Client: The target is the energy transducer TonB from Flavobacteriaceae: MKYKVFLLVCIISFACFSQNPVREAIKNSNLQEIAFQLGLEPSSEQTIETSFTVDTDGTLINLKASSPYPELEMEGLNILKSVGKLQPREVGGELVTQDINLPIVFTVESKQSRLYRLRKVARRKQIEN

The starting nanobody, numbered sequentially along its chain, is: QVQLVESGGGSVQPGGSLRLSCVVSGYTDDIVVVGWFRQVPGKGLEWVSGITRKSGKIYYADSVKGRFTISQDNAKNTVYLQMNSLKPEDTAMYYCAADKIFIPGDIDLDYWGKGTQVTVSS

Modelled complex:
């Protein structure tokens, strides 16, 4: 009970979504930097088709990711690995496995948005010193 | 600044139809999705449907699949939700919202409208 996390099924309810570990994993990911290094068009829409199984102990197994770009596929897998454990599904008092398909859709940031983001990070480090 | 304004709510009898509109202003290039959400008084917020801005991929919650249709008109910066075969349990405040990331079912979006009331009763 010390690591209760919300399942994808719980994401449908408002209380479950307030602490979505999948969304936090995506926010902390390298998707935008990878898209930049690949030269992907700013403002283009990118989709990584992921799938995984939530095992009876909450561990994510059978991780899969698919994208036209292998670097984005690998980052999709890294995102799934960084989620941690999820709440397993319970049916009739027993914990069961659950297979989940999860598209991750994002837009490649503009060159201006990237520069603003990087400048903001640099200023924050200077203020701390 | 991204702003969203819903309209088209109202009262209708069971089996009726309503069409909601969400006018979006101040789009930034990084916005990928507009979605519809609803909240029954005293209950949590529920994701209803979403449409990706550029590719137009469409997703529905199981509870509305086959009855609701999401669409968009990018020339008017407007997203629509056609709601058919309405039931009393569809009574809720309906919101549109937008974000830089789309995960079906996610409710943690950055930009929200103020909502439009839909009431389905005899």
């Amino acid at each position: 009970m010390k690591y209760k996390v919300f399942l994808l099924v719980c994401i449908i309810s408002f209380a479950c979504f307030s602490q979505n570990p999948v969304r936090e994993a995506i926010k902390n990911s390298n998707l935008q930097e990878i898209a930049f290094q690949l030269g992907l068009e700013p403002s283009s829409e990118q989709t990584i088709e992921t799938s995984f199984t939530v095992d009876t102990d909450g561990t994510l197994i059978n991780l899969k990711a698919s994208s036209p770009y292998p670097e984005l596929e690998m980052e999709g897998l890294n995102i799934l690995k960084s989620v941690g454990k999820l709440q397993p599904r319970e049916v009739g008092g027993e914990l069961v496995t659950q297979d989940i398909n999860l598209p991750i859709v994002f837009t490649v940031e503009s060159k201006q948005s990237r520069l603003y983001r990087l400048r903001k990070v640099a200023r924050r480090k200077q203020i701390e010193n | 600044q991204v702003q969203l304004v819903e309209s088209g709510g109202g009262s209708v009898q069971p089996g009726g139809s309503l069409r909601l509109s969400c006018v979006v202003s101040g789009y930034t290039d990084d916005i990928v999705v507009v979605g519809w959400f609803r909240q029954v008084p005293g209950k949590g917020l529920e994701w209803v449907s979403g449409i990706t801005r550029k590719s137009g991929k469409i997703y529905y919650a199981d509870s509305v699949k086959g009855r609701f249709t999401i669409s968009q008109d990018n020339a008017k910066n407007t997203v629509y939700l056609q709601m058919n075969s309405l039931k009393p349990e569809d009574t809720a405040m309906y919101y549109c919202a937008a974000d830089k990331i789309f995960i079906p079912g996610d409710i943690d979006l950055d930009y929200w409208g103020k909502g439009t009331q839909v009431t389905v009763s005899s």

Consultant: All structures and binding outcomes here are computed; none are measured.

Client: Is F102L expected to increase the binder's affinity for the target?

Consultant: No, a decrease is expected. In CDR3, the binder's Phe102 rests against the target's strand residue Val105, and their backbones hydrogen-bond. With leucine, the complex cannot be modelled reliably. The broad aromatic ring may help seat the loop.

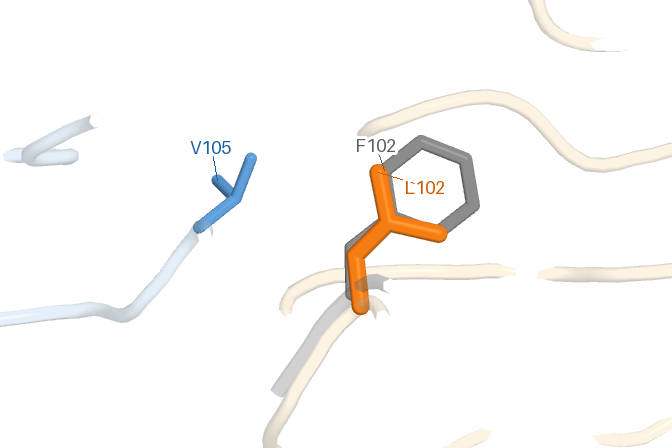
F102L beside the target's Val105, with the old side chain in gray, the new one in orange and target residues in blue. These views use one predicted model apiece and draw its polar contacts as dashes; the text counts only contacts that most of the models share.

Client: True or false: compared with the parent, our best design so far, F102I/D110K changes binding very little.

Consultant: False; predicted binding deteriorates, and no dependable pose emerges. The binder's Asp110 has no stable target contact, so suspicion falls on losing the ring again, though the charge reversal could contribute.

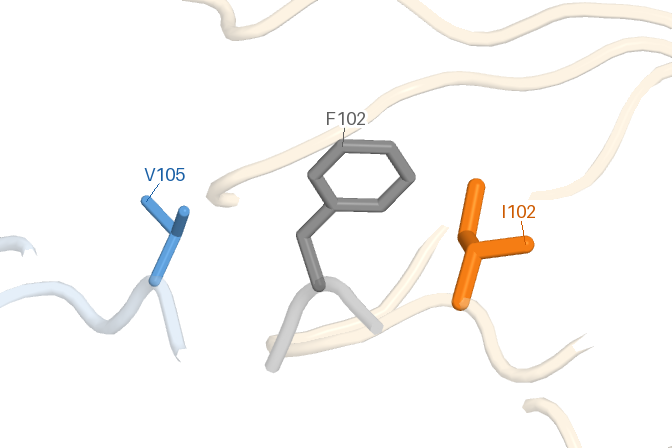
F102I near the target's Val105, with the variant laid onto the earlier design's pose.

Client: How does G105Y stack up against the parent?

Consultant: Ahead in predicted binding, so it becomes the parent. Neither glycine nor tyrosine holds a steady target contact at this CDR3 position, but the pose shifts and the binder's Ile103 reaches the target's Val22. Replacing flexible glycine may favor a better-fitting loop shape.

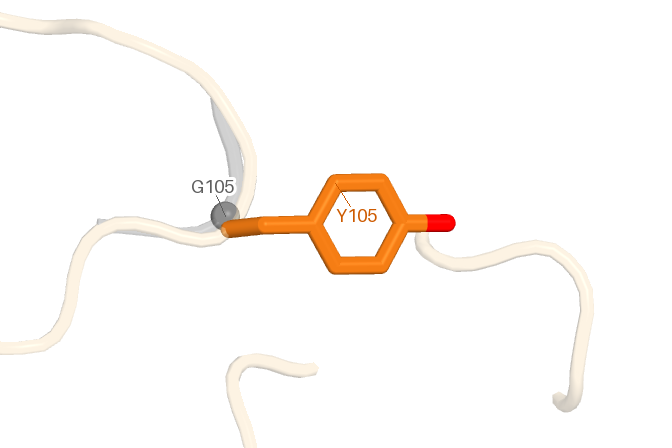
G105Y, with the old binder laid onto the new pose and no target residue close enough to draw.

Client: How does S55N/I107V fare against the parent?

Consultant: It fares better in the predictions, and both substitutions carry forward. In CDR2, Asn55 keeps serine's backbone and side-chain hydrogen bonds to the target's Glu45 and also nestles against it. In CDR3, Ile107 only grazes the target's Ser18, and valine makes no lasting contact. The snugger amide is a plausible cause, but neither substitution is tested alone.

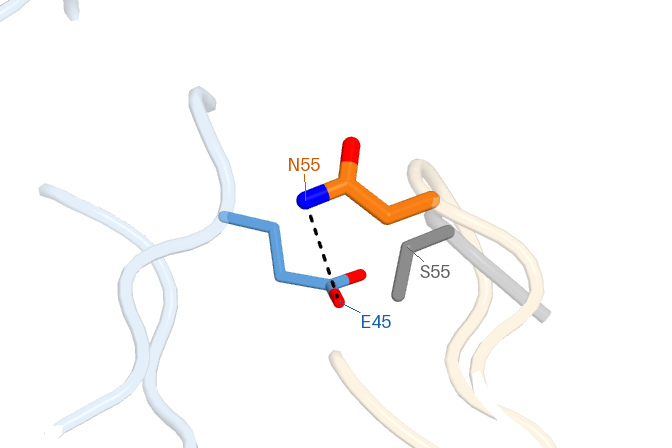
S55N beside the target's Glu45.

Client: Tell me whether P104D leaves binding better or worse than the parent's.

Consultant: Much worse, by prediction. Aspartate still meets the target's Pro103, as the binder's proline does, but the binder's Tyr105 loses a contact it has in this parent with the target's Ile12. Proline's rigid, nonpolar ring probably shapes CDR3 and suits this greasy surface.

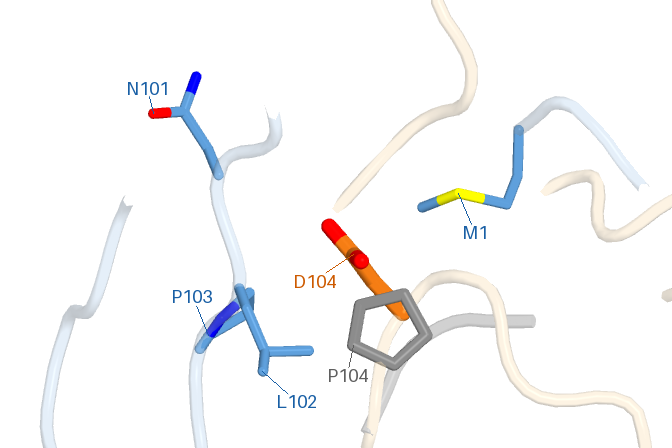
P104D with the target's Met1, Asn101, Leu102 and Pro103.

Client: Is I31V/I101V expected to increase affinity?

Consultant: No, a large decrease is expected. Shortening CDR1's Ile31 removes a faint contact with the target's Thr107, while CDR3's Val101 still touches the target's Ile26. The pose shifts: the binder's Phe102 gains the target's Pro103 but loses its backbone bond to Val105, and the binder's Ile103 and Tyr105 part from the target's Ile104 and Ile12. Either shortening could be responsible.

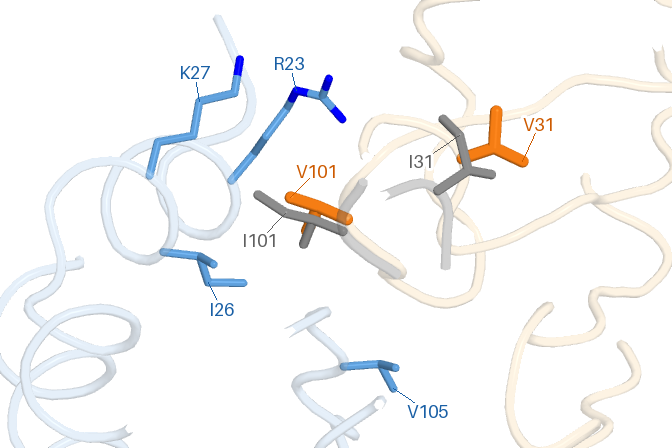
I101V and I31V with the target's Arg23, Ile26, Lys27 and Val105.

Client: True or false: F102M changes binding very little from the parent.

Consultant: False; modelled binding deteriorates sharply. Methionine preserves the packing and backbone bond with the target's Val105, yet the pose moves and the binder's Ile103 loses the target's Val22, Leu102 and Ile104. The phenyl ring seems to help position its neighbor.

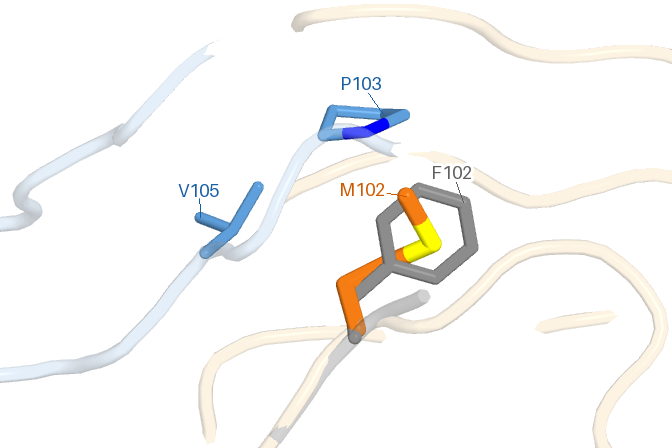
F102M with the target's Pro103 and Val105.

Client: How does I101L stack up against the parent?

Consultant: Ahead in computed binding, making it the new parent. Leucine keeps isoleucine's contact with Ile26 on the target's helix and also leans against Arg23. The binder's Asp30 gains a backbone hydrogen bond to the target's Thr107. Branching farther from the backbone may let leucine better reach the arginine's hydrocarbon stem.

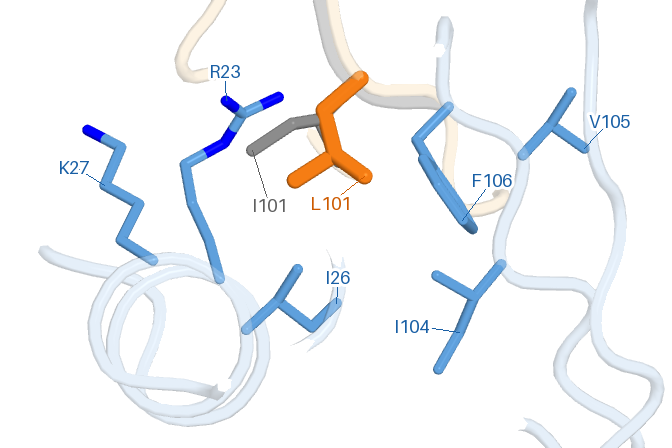
I101L with the target's Arg23, Ile26, Lys27, Ile104, Val105 and Phe106.

Client: Briefly, how does V107I fare against the parent?

Consultant: About equally in the predictions, so valine stays. Isoleucine touches the target's Ala15, whereas valine has no steady partner. That extra contact brings no evident benefit, which hints that Asn55 accounts for the earlier paired gain.

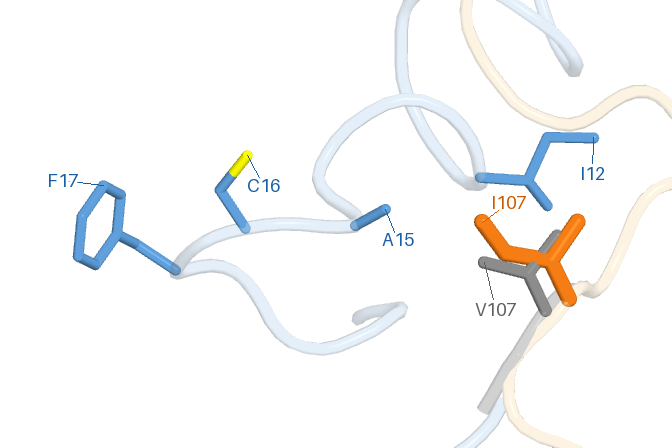
V107I with the target's Ile12, Ala15, Cys16 and Phe17.

Client: Tell me whether V32Y/N55Y leaves binding better or worse than the parent's.

Consultant: Far worse, as modelled, with no trustworthy pose. In the parent, CDR1's Val32 fits against the target's Glu45, Val105 and Phe106, while the binder's Asn55 hydrogen-bonds to Glu45. Tyrosines may crowd this patch, though their separate effects are unknown.

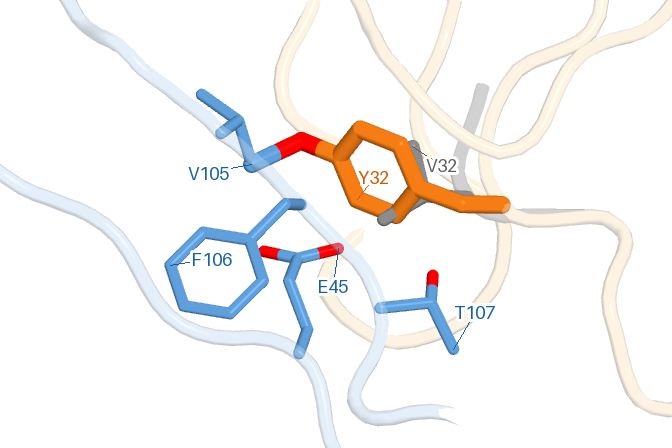
V32Y with the target's Glu45, Val105, Phe106 and Thr107.

Client: Is D106E expected to increase affinity?

Consultant: No, a steep drop is expected. CDR3's Asp106 hydrogen-bonds to the target's Asn20 and forms a salt bridge with Arg23. Glutamate keeps only the hydrogen bond. The binder's Asp108 also leaves Arg23, and its Asp30 loses the bond to Thr107. The longer side chain apparently misplaces the charge.

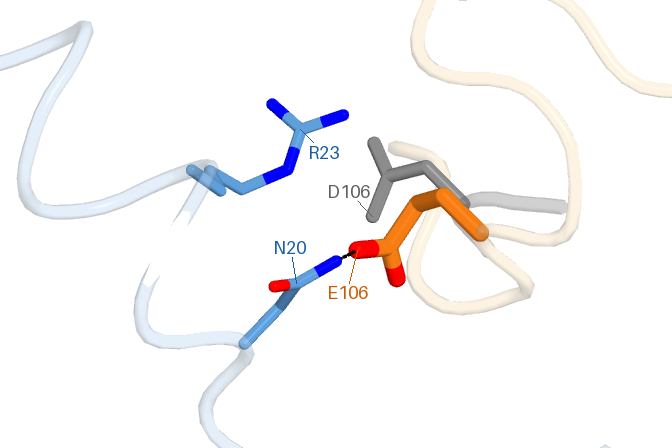
D106E with the target's Asn20 and Arg23.

Client: True or false: F102K changes binding very little from the parent.

Consultant: False; predicted binding deteriorates greatly. Lysine loses phenylalanine's hold on the target's Val105 and finds no stable replacement. In the shifted pose, the binder's Tyr59 bonds to the target's Glu49, but its Val32 leaves Glu45 and Phe106, and its Asp30 leaves Thr107. A flexible, charged chain seems a poor stand-in for the ring.

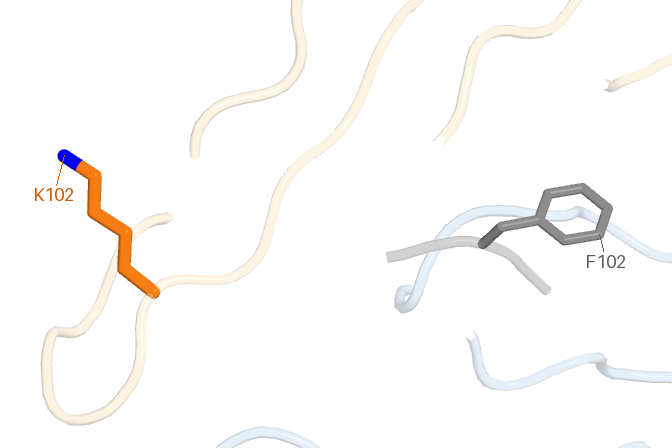
F102K, with the old binder laid onto the new pose and no target residue close enough to draw.

Client: How does T52L/Y59S stack up against the parent?

Consultant: Far behind in predicted binding, and its placement is uncertain. In the parent's CDR2, Thr52 hydrogen-bonds to the target's Glu45 and sits against it and Val105, while Tyr59 covers the target's Pro103. Leucine lacks the hydroxyl and serine lacks the ring; either loss could matter.

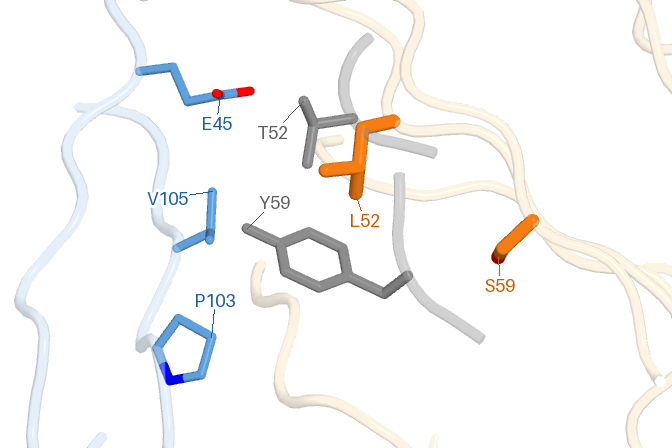
T52L and Y59S with the target's Glu45, Pro103 and Val105.

Client: In short, how does D99E fare against the parent?

Consultant: Much worse, according to the predictions. This CDR3 acid keeps its salt bridge with the target's Arg23, but the pose shifts. The binder's Leu101, Val32 and Asp30 lose the target's Arg23, Glu45 and Thr107, respectively. Accommodating the longer acid may displace the rest of the interface.

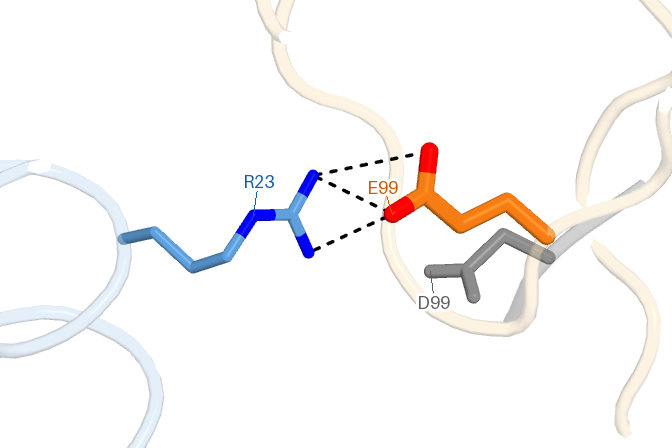
D99E beside the target's Arg23.

Client: Tell me whether P104I leaves binding better or worse than the parent's.

Consultant: Worse, by prediction. In this parent, the binder's proline touches the target's Leu102 and Pro103; isoleucine retains only Leu102, although the binder's Asp108 gains a backbone bond to the target's Arg23. The setback is milder than with aspartate, suggesting that nonpolar character helps but proline's shape matters too.

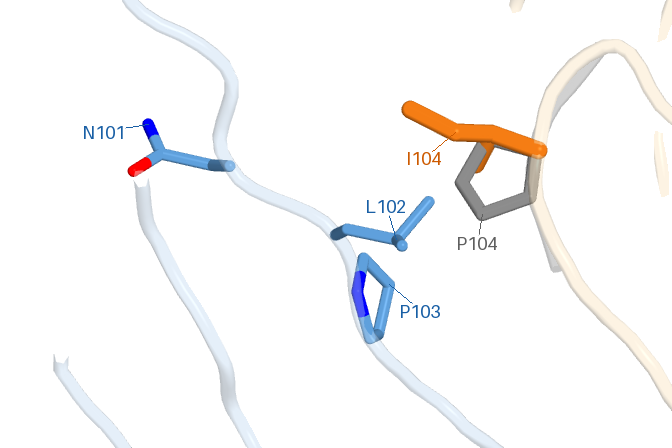
P104I with the target's Asn101, Leu102 and Pro103.

Client: Is F102M/L109V expected to increase affinity?

Consultant: No, a large decrease is expected. Methionine touches the target's Val105 without the backbone bond, while either residue at CDR3's position 109 merely brushes the target's Arg23. The pose moves, and the binder's Asp108 gains a backbone bond to Arg23, but its Val32 and Asn55 lose contacts with Glu45, and its Asp30 with Thr107. F102M alone does badly in an earlier parent, so it may suffice here.

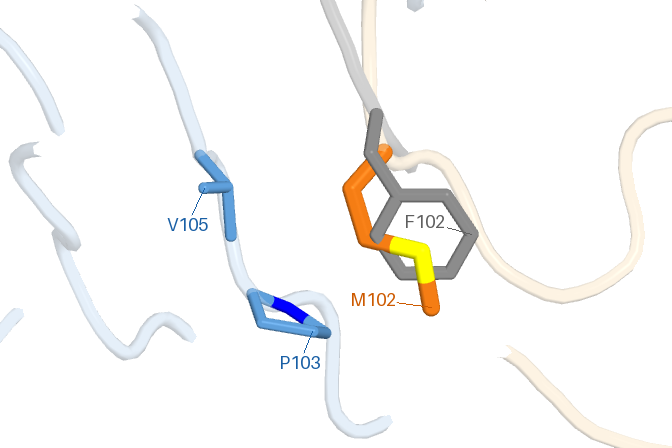
F102M beside the target's Pro103 and Val105.

Client: True or false: T52L/D106T changes binding very little from the parent.

Consultant: False; computed binding deteriorates markedly. The binder's Leu52 keeps the target's Val105 but loses Glu45. Its Thr106 only rests against the target's Asn20, without aspartate's hydrogen bond or Arg23 salt bridge. The binder's Asp108 gains bonds to Arg23 and its Phe102 reaches Pro103, but its Val32 and Lys54 lose contacts with Glu45, and its Asp30 with Thr107. Both substitutions remove polar anchors, so neither can be singled out.

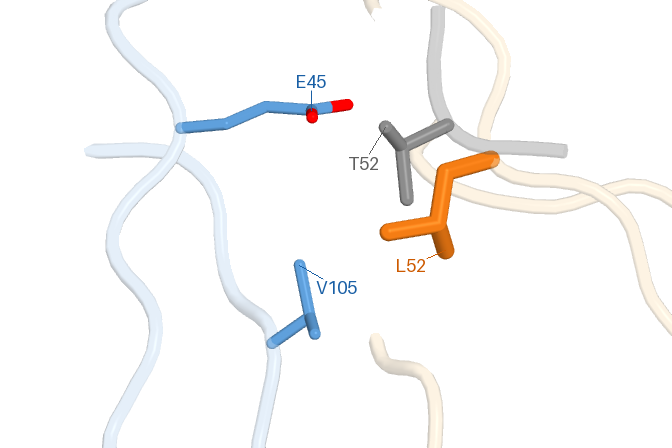
T52L with the target's Glu45 and Val105.

Client: Which design comes out best overall?

Consultant: The one carrying S55N/I101L/G105Y/I107V. It is predicted to bind far better than the start, with a confidently modelled interface: QVQLVESGGGSVQPGGSLRLSCVVSGYTDDIVVVGWFRQVPGKGLEWVSGITRKNGKIYYADSVKGRFTISQDNAKNTVYLQMNSLKPEDTAMYYCAADKLFIPYDVDLDYWGKGTQVTVSS

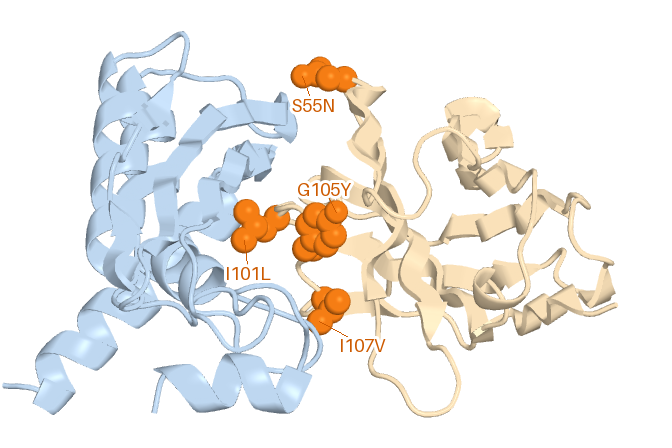
The whole final complex, with the target pale blue, the binder pale orange and side chains that differ from the start as orange spheres.

Client: What does this target want from a binder?

Consultant: The predictions favor a close-fitting, nonpolar CDR3 across the target's helix and strand. On the binder, that means Leu101 against Arg23 and Ile26, aromatic Phe102 paired with Val105, Ile103 reaching both helix and strand, and rigid Pro104 against Leu102 and Pro103. Tyrosine is favored over glycine at binder position 105, while 107 accepts valine or isoleucine.

Around that core, they favor short acids at binder positions 99 and 106 for the target's Arg23. The target's Glu45 appears to suit compact hydrogen-bonding partners, Thr52 and Asn55, with Val32 alongside and Tyr59 over the target's Pro103, though that evidence comes from paired substitutions.

They argue against replacing the binder's Phe102 or Pro104, lengthening either aspartate, and probably against adding bulk near the target's Glu45. Even conservative substitutions that keep their own contacts can unsettle the rest of the modelled interface.